# Side-chain swaps in a minibinder against a NifU C-terminal domain protein

A helical histidine stands out at this site, its ring able both to hydrogen-bond and to pack against hydrocarbon. It belongs to the target, a NIF system FeS cluster assembly NifU C-terminal domain-containing protein. The structures and outcomes here all reflect a computational model's reading of the interface, and none comes from an experiment.

Target sequence: MKEDVIKALEGIRPHLQRDGGDVELVAIEGDVVKVRLKGACGGCPMSQLTLKNGIERHVKAQVKGVRSVEAV

Starting binder, 77 residues: PSEPELEFQAYLLANRFFRALDAGRISVAETIRRFIRRLRRFSRRLRRLMRDFVYEQLLASGRPRIAEEFLRYMAAQ

The predicted pose of the binder on its target:
């Protein structure tokens, strides 16, 4: 699961970096993936919520067993 | 790009919309028009997905008037 989560996140990092942001894997706690949004992506609450939803859908589509992605 | 990748790019566009709306440097109408213009390159499915997502988020953030205006512009497409 961890390697698959890393691969899924690596697939979206270039898109975030193009927008002046980034994402970092912080932890996997059971079936919950914890990430940190960096740069421009760590700005306003609506931005964090929007990107959390987008990242969550992407990771769940690619990695079996992930229930949710949470931003820290 | 794969379908999951295209979907994530649509979410990035929605993110740009909310950042622009919060910044308030241009009018609400212009913010909406720019979003819709940029959304045209996506499939009908992704455009509908982003319409529903953005609408729900505008309501959740206490912006029902902007949510209604957004749907009006989306329907004009």
């Amino acid at each position: 699961m961890k390697e698959d989560v890393i691969k899924a996140l690596e697939g979206i990092r270039p898109h975030l970096q193009r927008d002046g942001g980034d994402v970092e894997l912080v932890a996997i706690e059971g079936d919950v993936v914890k990430v940190r949004l960096k740069g421009a992506c760590g700005g306003c609450p609506m931005s964090q919520l929007t990107l959390k939803n987008g990242i969550e859908r992407h990771v769940k589509a690619q990695v079996k067993g992930v229930r949710s992605v949470e931003a820290v | 790009p794969s379908e999951p990748e295209l979907e994530f790019q649509a979410y990035l566009l929605a993110n740009r919309f909310f950042r622009a709306l919060d910044a308030g440097r241009i009018s609400v109408a212009e913010t909406i028009r720019r979003f819709i213009r940029r959304l045209r390159r996506f499939s009908r499915r992704l455009r509908r997905l982003m319409r529903d997502f953005v609408y729900e988020q505008l309501l959740a953030s206490g912006r029902p008037r902007i949510a209604e205006e957004f749907l009006r512009y989306m329907a004009a497409q």

The binder lays helix 1 across a mostly helical surface that includes target His15, Asp19, Ser47 and Gly54, while helix 3 meets target Met46, Thr50 and Asn53. Each design makes one swap in the baseline, the best binder sequence so far, and is compared with it.

## L12K

Binder Leu12, in helix 1, rests against target His15 and is swapped for lysine. The design is strongly disfavored by the calculation. The model cannot place this binder with confidence, so there are no new contacts to read. A charge is probably hard to accommodate where leucine offers plain hydrocarbon.

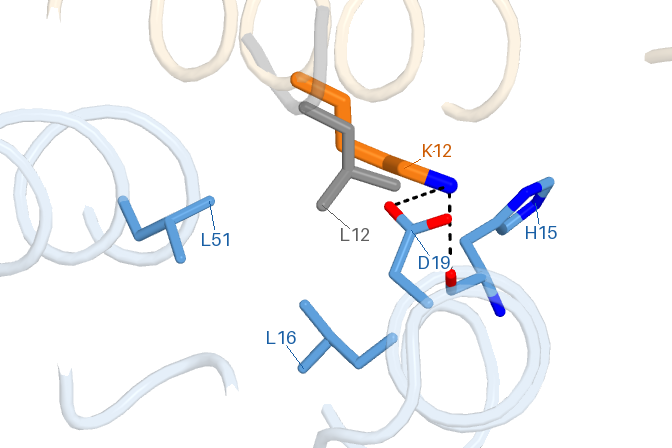
L12K, with the old side chain in gray, the new one in orange, and target His15, Leu16, Asp19 and Leu51 in blue. These views use one predicted model apiece and draw its polar contacts as dashes; only those that persist from model to model count as bonds in the text.

## R16N

One turn along, binder Arg16 forms a salt bridge with target Asp19. Putting asparagine there is disfavored. The amide still hydrogen-bonds to Asp19, which suggests that a neutral partner cannot replace an opposite charge.

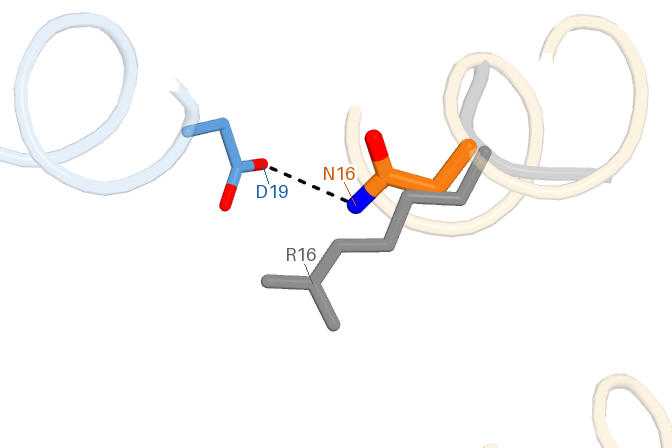
R16N beside target Asp19.

## Q9R

Binder Gln9, another helix 1 residue touching target His15, becomes arginine. The calculation is indifferent, and glutamine stays. Arginine lies against the same histidine, so either long side chain seems able to supply this contact.

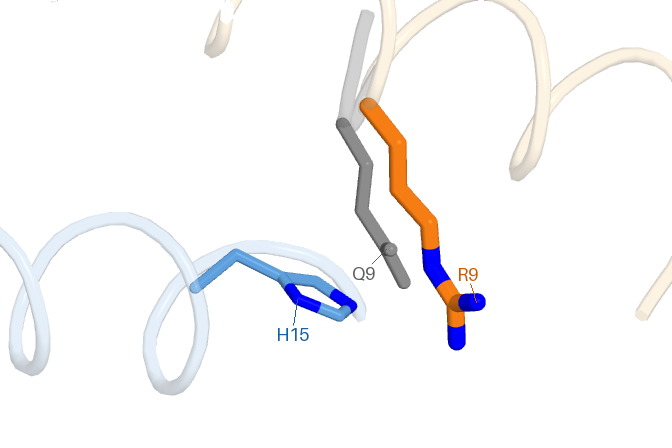
Q9R beside target His15.

## F8Y

Binder Phe8 projects from helix 1 among target Ile12, His15, Leu16, Gly54 and Ile55, and tyrosine adds a hydroxyl to its ring. The calculation disfavors this heavily. No reliable binding arrangement emerges. The likely trouble is that a largely nonpolar pocket offers the hydroxyl too little room, or no partner to make up for lost water.

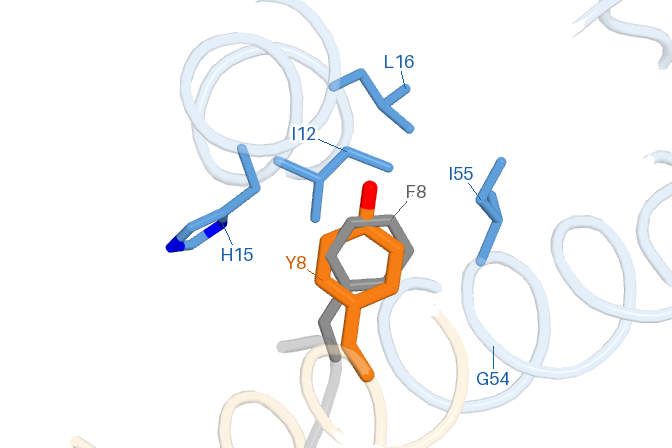
F8Y among target Ile12, His15, Leu16, Gly54 and Ile55.

## F8V

Valine now replaces binder Phe8 in the same pocket, and the swap is disfavored. Of the ring's target partners, valine reaches only Gly54. Binder Glu5, Tyr11 and Leu12 pick up packing against target His15, Thr50 and Leu16, respectively, while binder Ser61 leaves target Met46. Being nonpolar is apparently insufficient if the pocket goes unfilled.

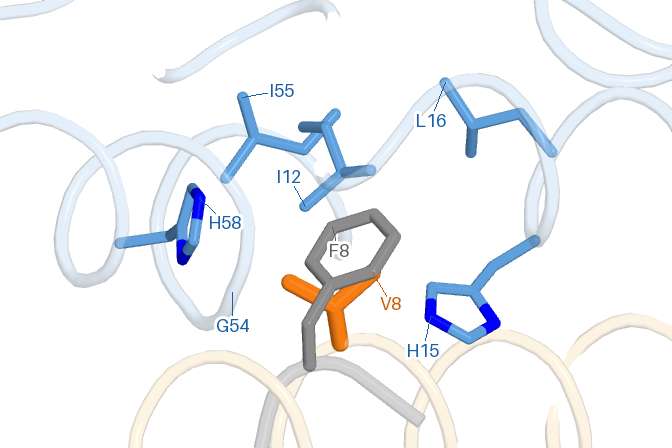
F8V with target Ile12, His15, Leu16, Gly54, Ile55 and His58.

## L12Q

This design exchanges binder Leu12, the neighbor of target His15, for glutamine. It is disfavored by the calculation, though less severely than lysine. Again the binder's placement is uncertain. Since a neutral amide also costs something, the position seems to dislike polarity in general.

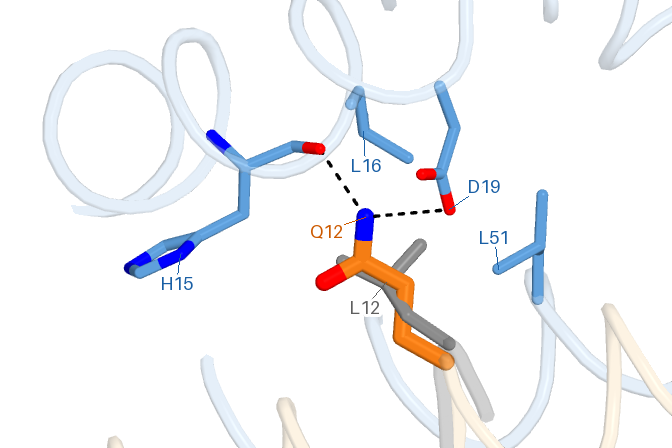
L12Q with target His15, Leu16, Asp19 and Leu51.

## Y11H

Binder Tyr11, in helix 1, lies across target Asn53, Gly54 and Arg57. The calculation disfavors histidine in its place. The smaller ring keeps only Gly54, and nearby contacts shift: binder Asn15, for example, gives up target Ser47 and Leu51 for a hydrogen bond to the backbone of target Cys41. Reduced coverage of the target helix is a plausible cause.

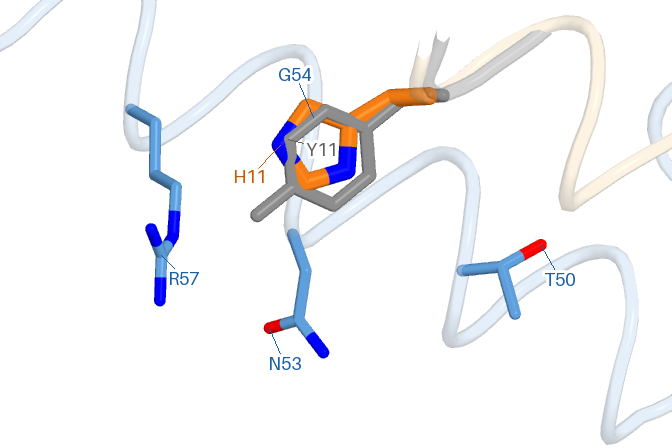
Y11H against target Thr50, Asn53, Gly54 and Arg57.

## P4S

Near the start of helix 1, binder Pro4 only grazes target His58 and Gln62. Swapping it for serine is strongly favored by the calculation, and this design becomes the baseline. Ser4 hydrogen-bonds to both target residues and packs against His58, although binder Ser61 loses target Met46. Proline cannot donate a hydrogen bond, so the gain probably comes from engaging polar groups that it leaves unused.

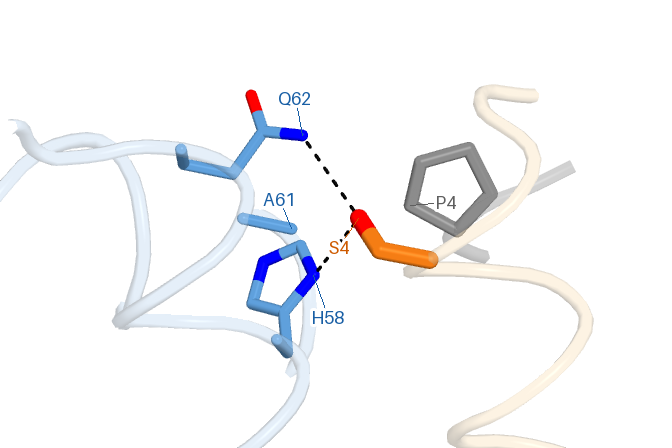
P4S near target His58, Ala61 and Gln62.

## S4W

Tryptophan replaces binder Ser4, the hydrogen-bond partner of target His58 and Gln62. This is strongly disfavored. The indole packs against target Ile12, His15 and His58, and a hydrogen bond to His58 remains, but the one to Gln62 is gone. Binder Glu7 and Gln9 also lose their packing against target Arg57 and His15, respectively. The bulky ring may be nudging helix 1 out of position.

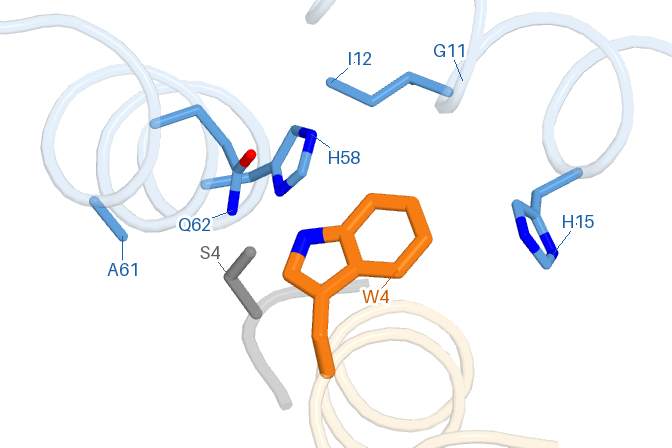
S4W with target Gly11, Ile12, His15, His58, Ala61 and Gln62.

## N15R

Binder Asn15, in helix 1, hydrogen-bonds to target Ser47 and touches both it and target Leu51. With arginine there, the design is heavily disfavored by the calculation. Yet arginine keeps those contacts and adds target Thr50, while binder Asp22 and Ser61 reach target Cys44 and Met46. The contacts do not explain the result, though confining a large charged group between helices could be costly.

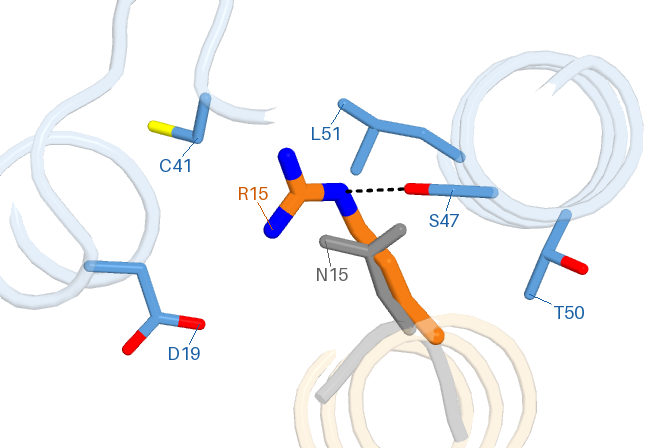
N15R with target Asp19, Cys41, Ser47, Thr50 and Leu51.

## Q9R again

Binder Gln9, still against target His15, is swapped for arginine on the baseline that carries Ser4. The calculation has no real preference, so Gln9 remains. Arginine now hydrogen-bonds to the histidine as well as packing against it, but the added bond apparently brings little net benefit.

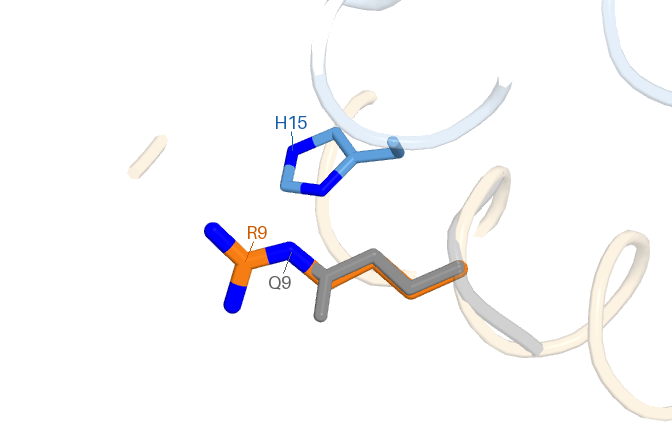
Q9R next to target His15.

## R16M

In this baseline, binder Arg16 both packs against target Asp19 and pairs with its charge. The swap to methionine is disfavored. Methionine scarcely reaches the aspartate, and binder Asn15 shifts its hydrogen bonding to the backbone of target Cys41 and Ser47. Together with the asparagine result, this points to positive charge as the useful property at binder position 16.

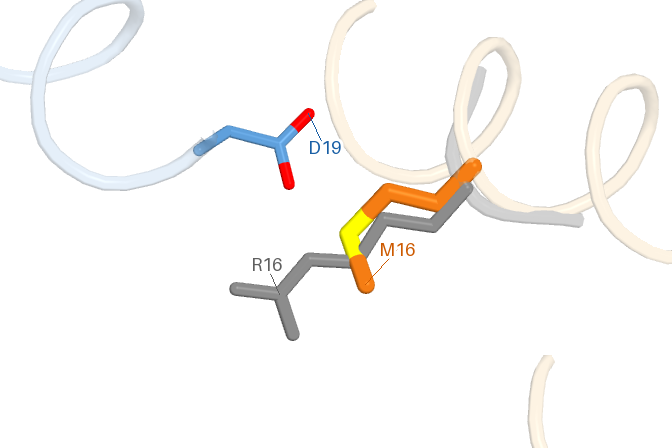
R16M beside target Asp19.

## F53Y

Over on helix 3, binder Phe53 sits against target Thr50 and Asn53 and is changed to tyrosine. The calculation favors the swap, and Tyr53 joins Ser4 in the baseline. Tyrosine keeps the packing and hydrogen-bonds to both target residues. Elsewhere, binder Asp22 and Ser61 gain contact with target Cys44 and Met46, while binder Asn15 stops packing against target Ser47. The hydroxyl so costly at binder position 8 probably helps here because it meets polar partners.

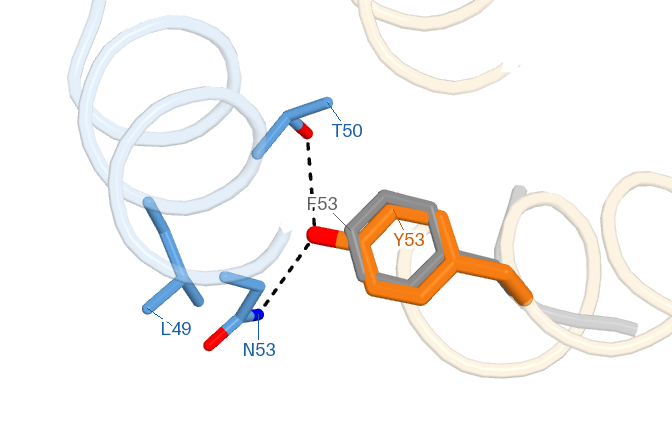
F53Y with target Leu49, Thr50 and Asn53.

## N15A

Binder Asn15, now hydrogen-bonded to target Ser47 and touching target Leu51, becomes alanine. This design is favored by the calculation, and Ala15 is carried forward. Alanine nestles against target Ser47, Thr50 and Leu51, and its backbone hydrogen-bonds to Ser47. Arginine touches the same residues with the opposite outcome, so the likely advantage is a small, uncharged side chain that lets the helices sit comfortably together.

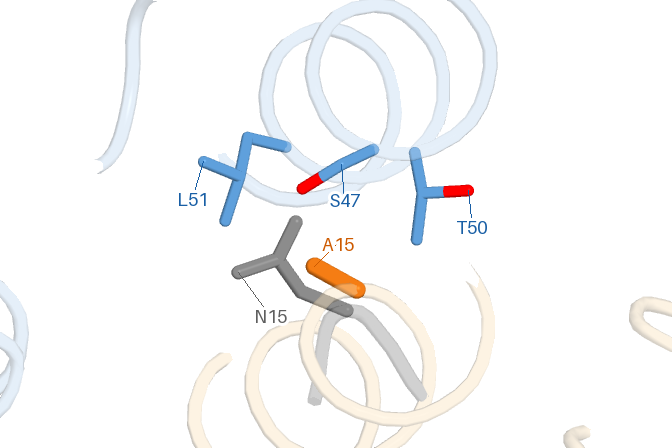
N15A with target Ser47, Thr50 and Leu51.

## Y11E

Glutamate takes the place of binder Tyr11, whose ring covers target Asn53, Gly54 and Arg57. The calculation strongly disfavors it. Glu11 forms a salt bridge with Arg57, but the ring's packing disappears, and binder Glu7 loses its own bridge to that arginine. Binder Tyr53 also loses its hydrogen bond to target Asn53. The design seems to trade one ion pair for another while giving up the broad surface that histidine also fails to supply.

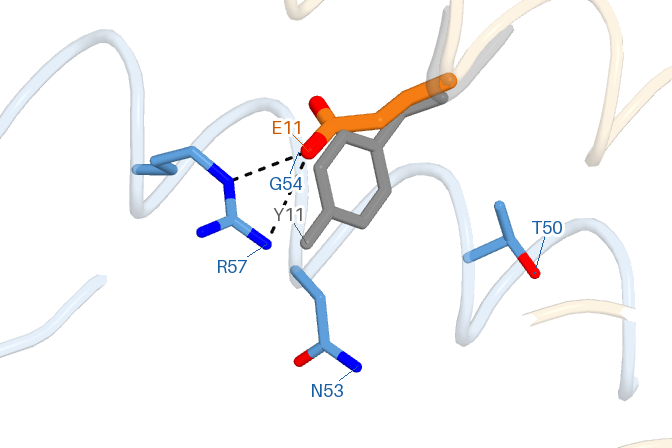
Y11E against target Thr50, Asn53, Gly54 and Arg57.

## I36V

Binder Ile36, in helix 2, has no consistent contact with the target and is shortened to valine. The swap is neither favored nor disfavored, and isoleucine stays. Valine makes no lasting contact either, and the fold presumably tolerates the missing carbon.

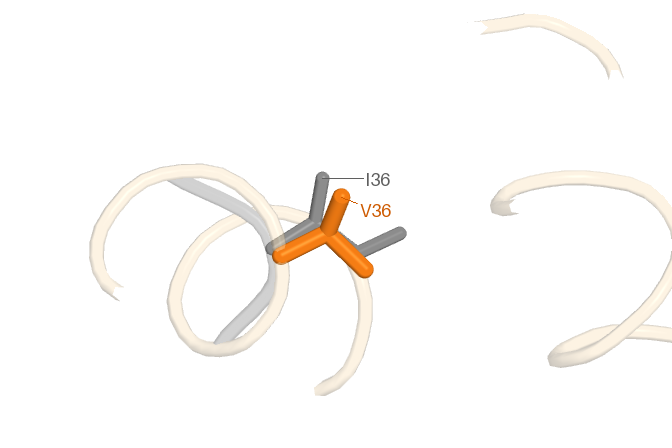
I36V, with no target residue near enough to be drawn.

## R19L

Binder Arg19, in helix 1, leans on target Ser47. With leucine in its place, the calculation comes out about even and the baseline is unchanged. Leucine lies against target Gly43 and Cys44 instead, while binder Leu12 loses a contact with target Asp19. These gains and losses may simply cancel.

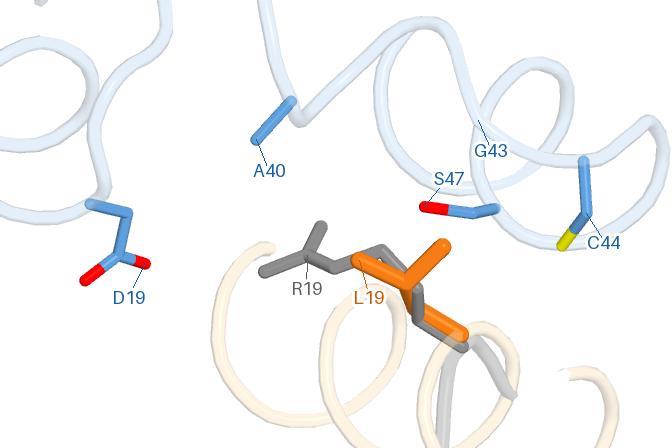
R19L with target Asp19, Ala40, Gly43, Cys44 and Ser47.

## R19K

Lysine replaces binder Arg19 beside target Ser47, preserving the charge. The calculation favors neither version, so arginine is retained. Lysine hydrogen-bonds to the backbone of target Ala40, and binder Leu12 again leaves target Asp19. None of the contacts seen from this position appears decisive.

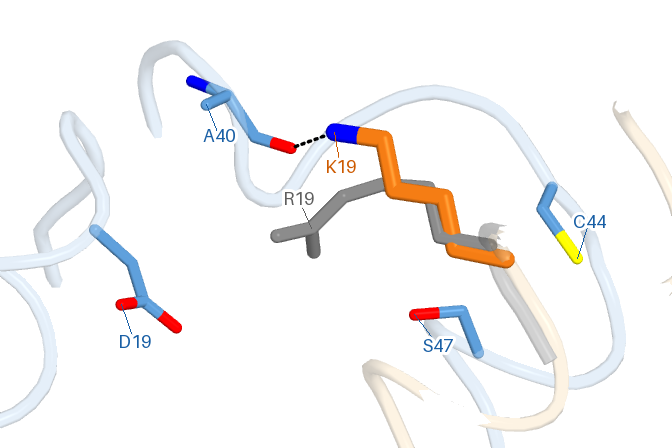
R19K with target Asp19, Ala40, Cys44 and Ser47.

## S4D

Binder Ser4, which bridges target His58 and Gln62, is swapped for aspartate. The design is disfavored by the calculation. Aspartate keeps a hydrogen bond to Gln62 but loses His58 altogether. Since tryptophan holds His58 and loses Gln62, serine's advantage may lie in satisfying both at once.

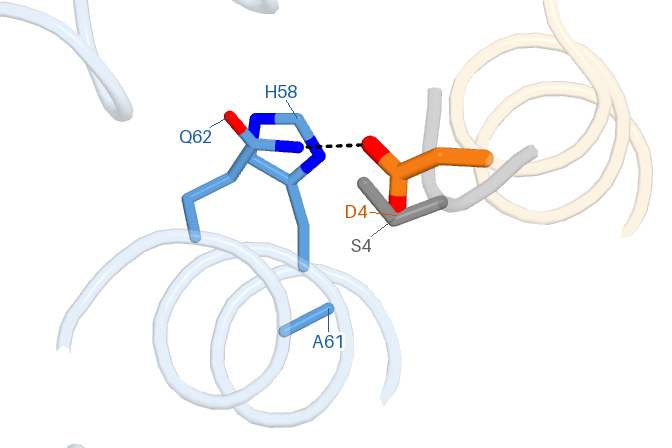
S4D near target His58, Ala61 and Gln62.

## P4S, F53Y and N15A together

The best design of the series carries P4S, F53Y and N15A. The calculation strongly favors it over the starting binder and predicts its interface with confidence.

Final binder: PSESELEFQAYLLAARFFRALDAGRISVAETIRRFIRRLRRFSRRLRRLMRDYVYEQLLASGRPRIAEEFLRYMAAQ

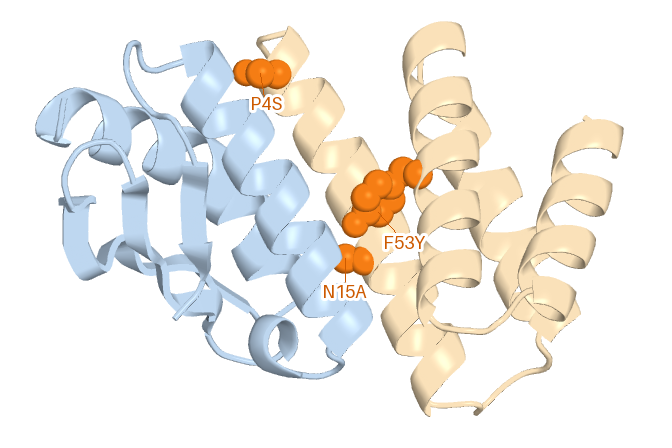
The whole final complex, with the target in pale blue, the binder in pale orange and the side chains changed by P4S, N15A and F53Y as orange spheres.

## What this target wants from a binder

The predictions favor a well-fitted, largely nonpolar center on binder helix 1. Phe8 fills the pocket beside target His15, Tyr11 spreads a broad ring over target Gly54 and its neighbors, and Leu12 offers hydrocarbon to the histidine. At binder position 15, small alanine is preferred against target Ser47, Thr50 and Leu51.

Around that center, they favor matched polar groups: a compact serine at binder position 4 for target His58 and Gln62, a positive arginine at 16 for target Asp19, and tyrosine at 53 for target Thr50 and Asn53. Binder positions 9, 19 and 36 tolerate the swaps tried. Binder Phe18, Gln57 and Ser61 surround target Met46, but their contribution is untested.

The changes to avoid in the binder, according to the predictions, are a hydroxyl or a small side chain at 8, a smaller ring or an acid at 11, polarity at 12, a long charged residue at 15, loss of charge at 16, and proline, bulk or an acid at 4. Extra contacts alone do not improve predicted binding, which seems to depend on each side chain suiting its place in both size and polarity.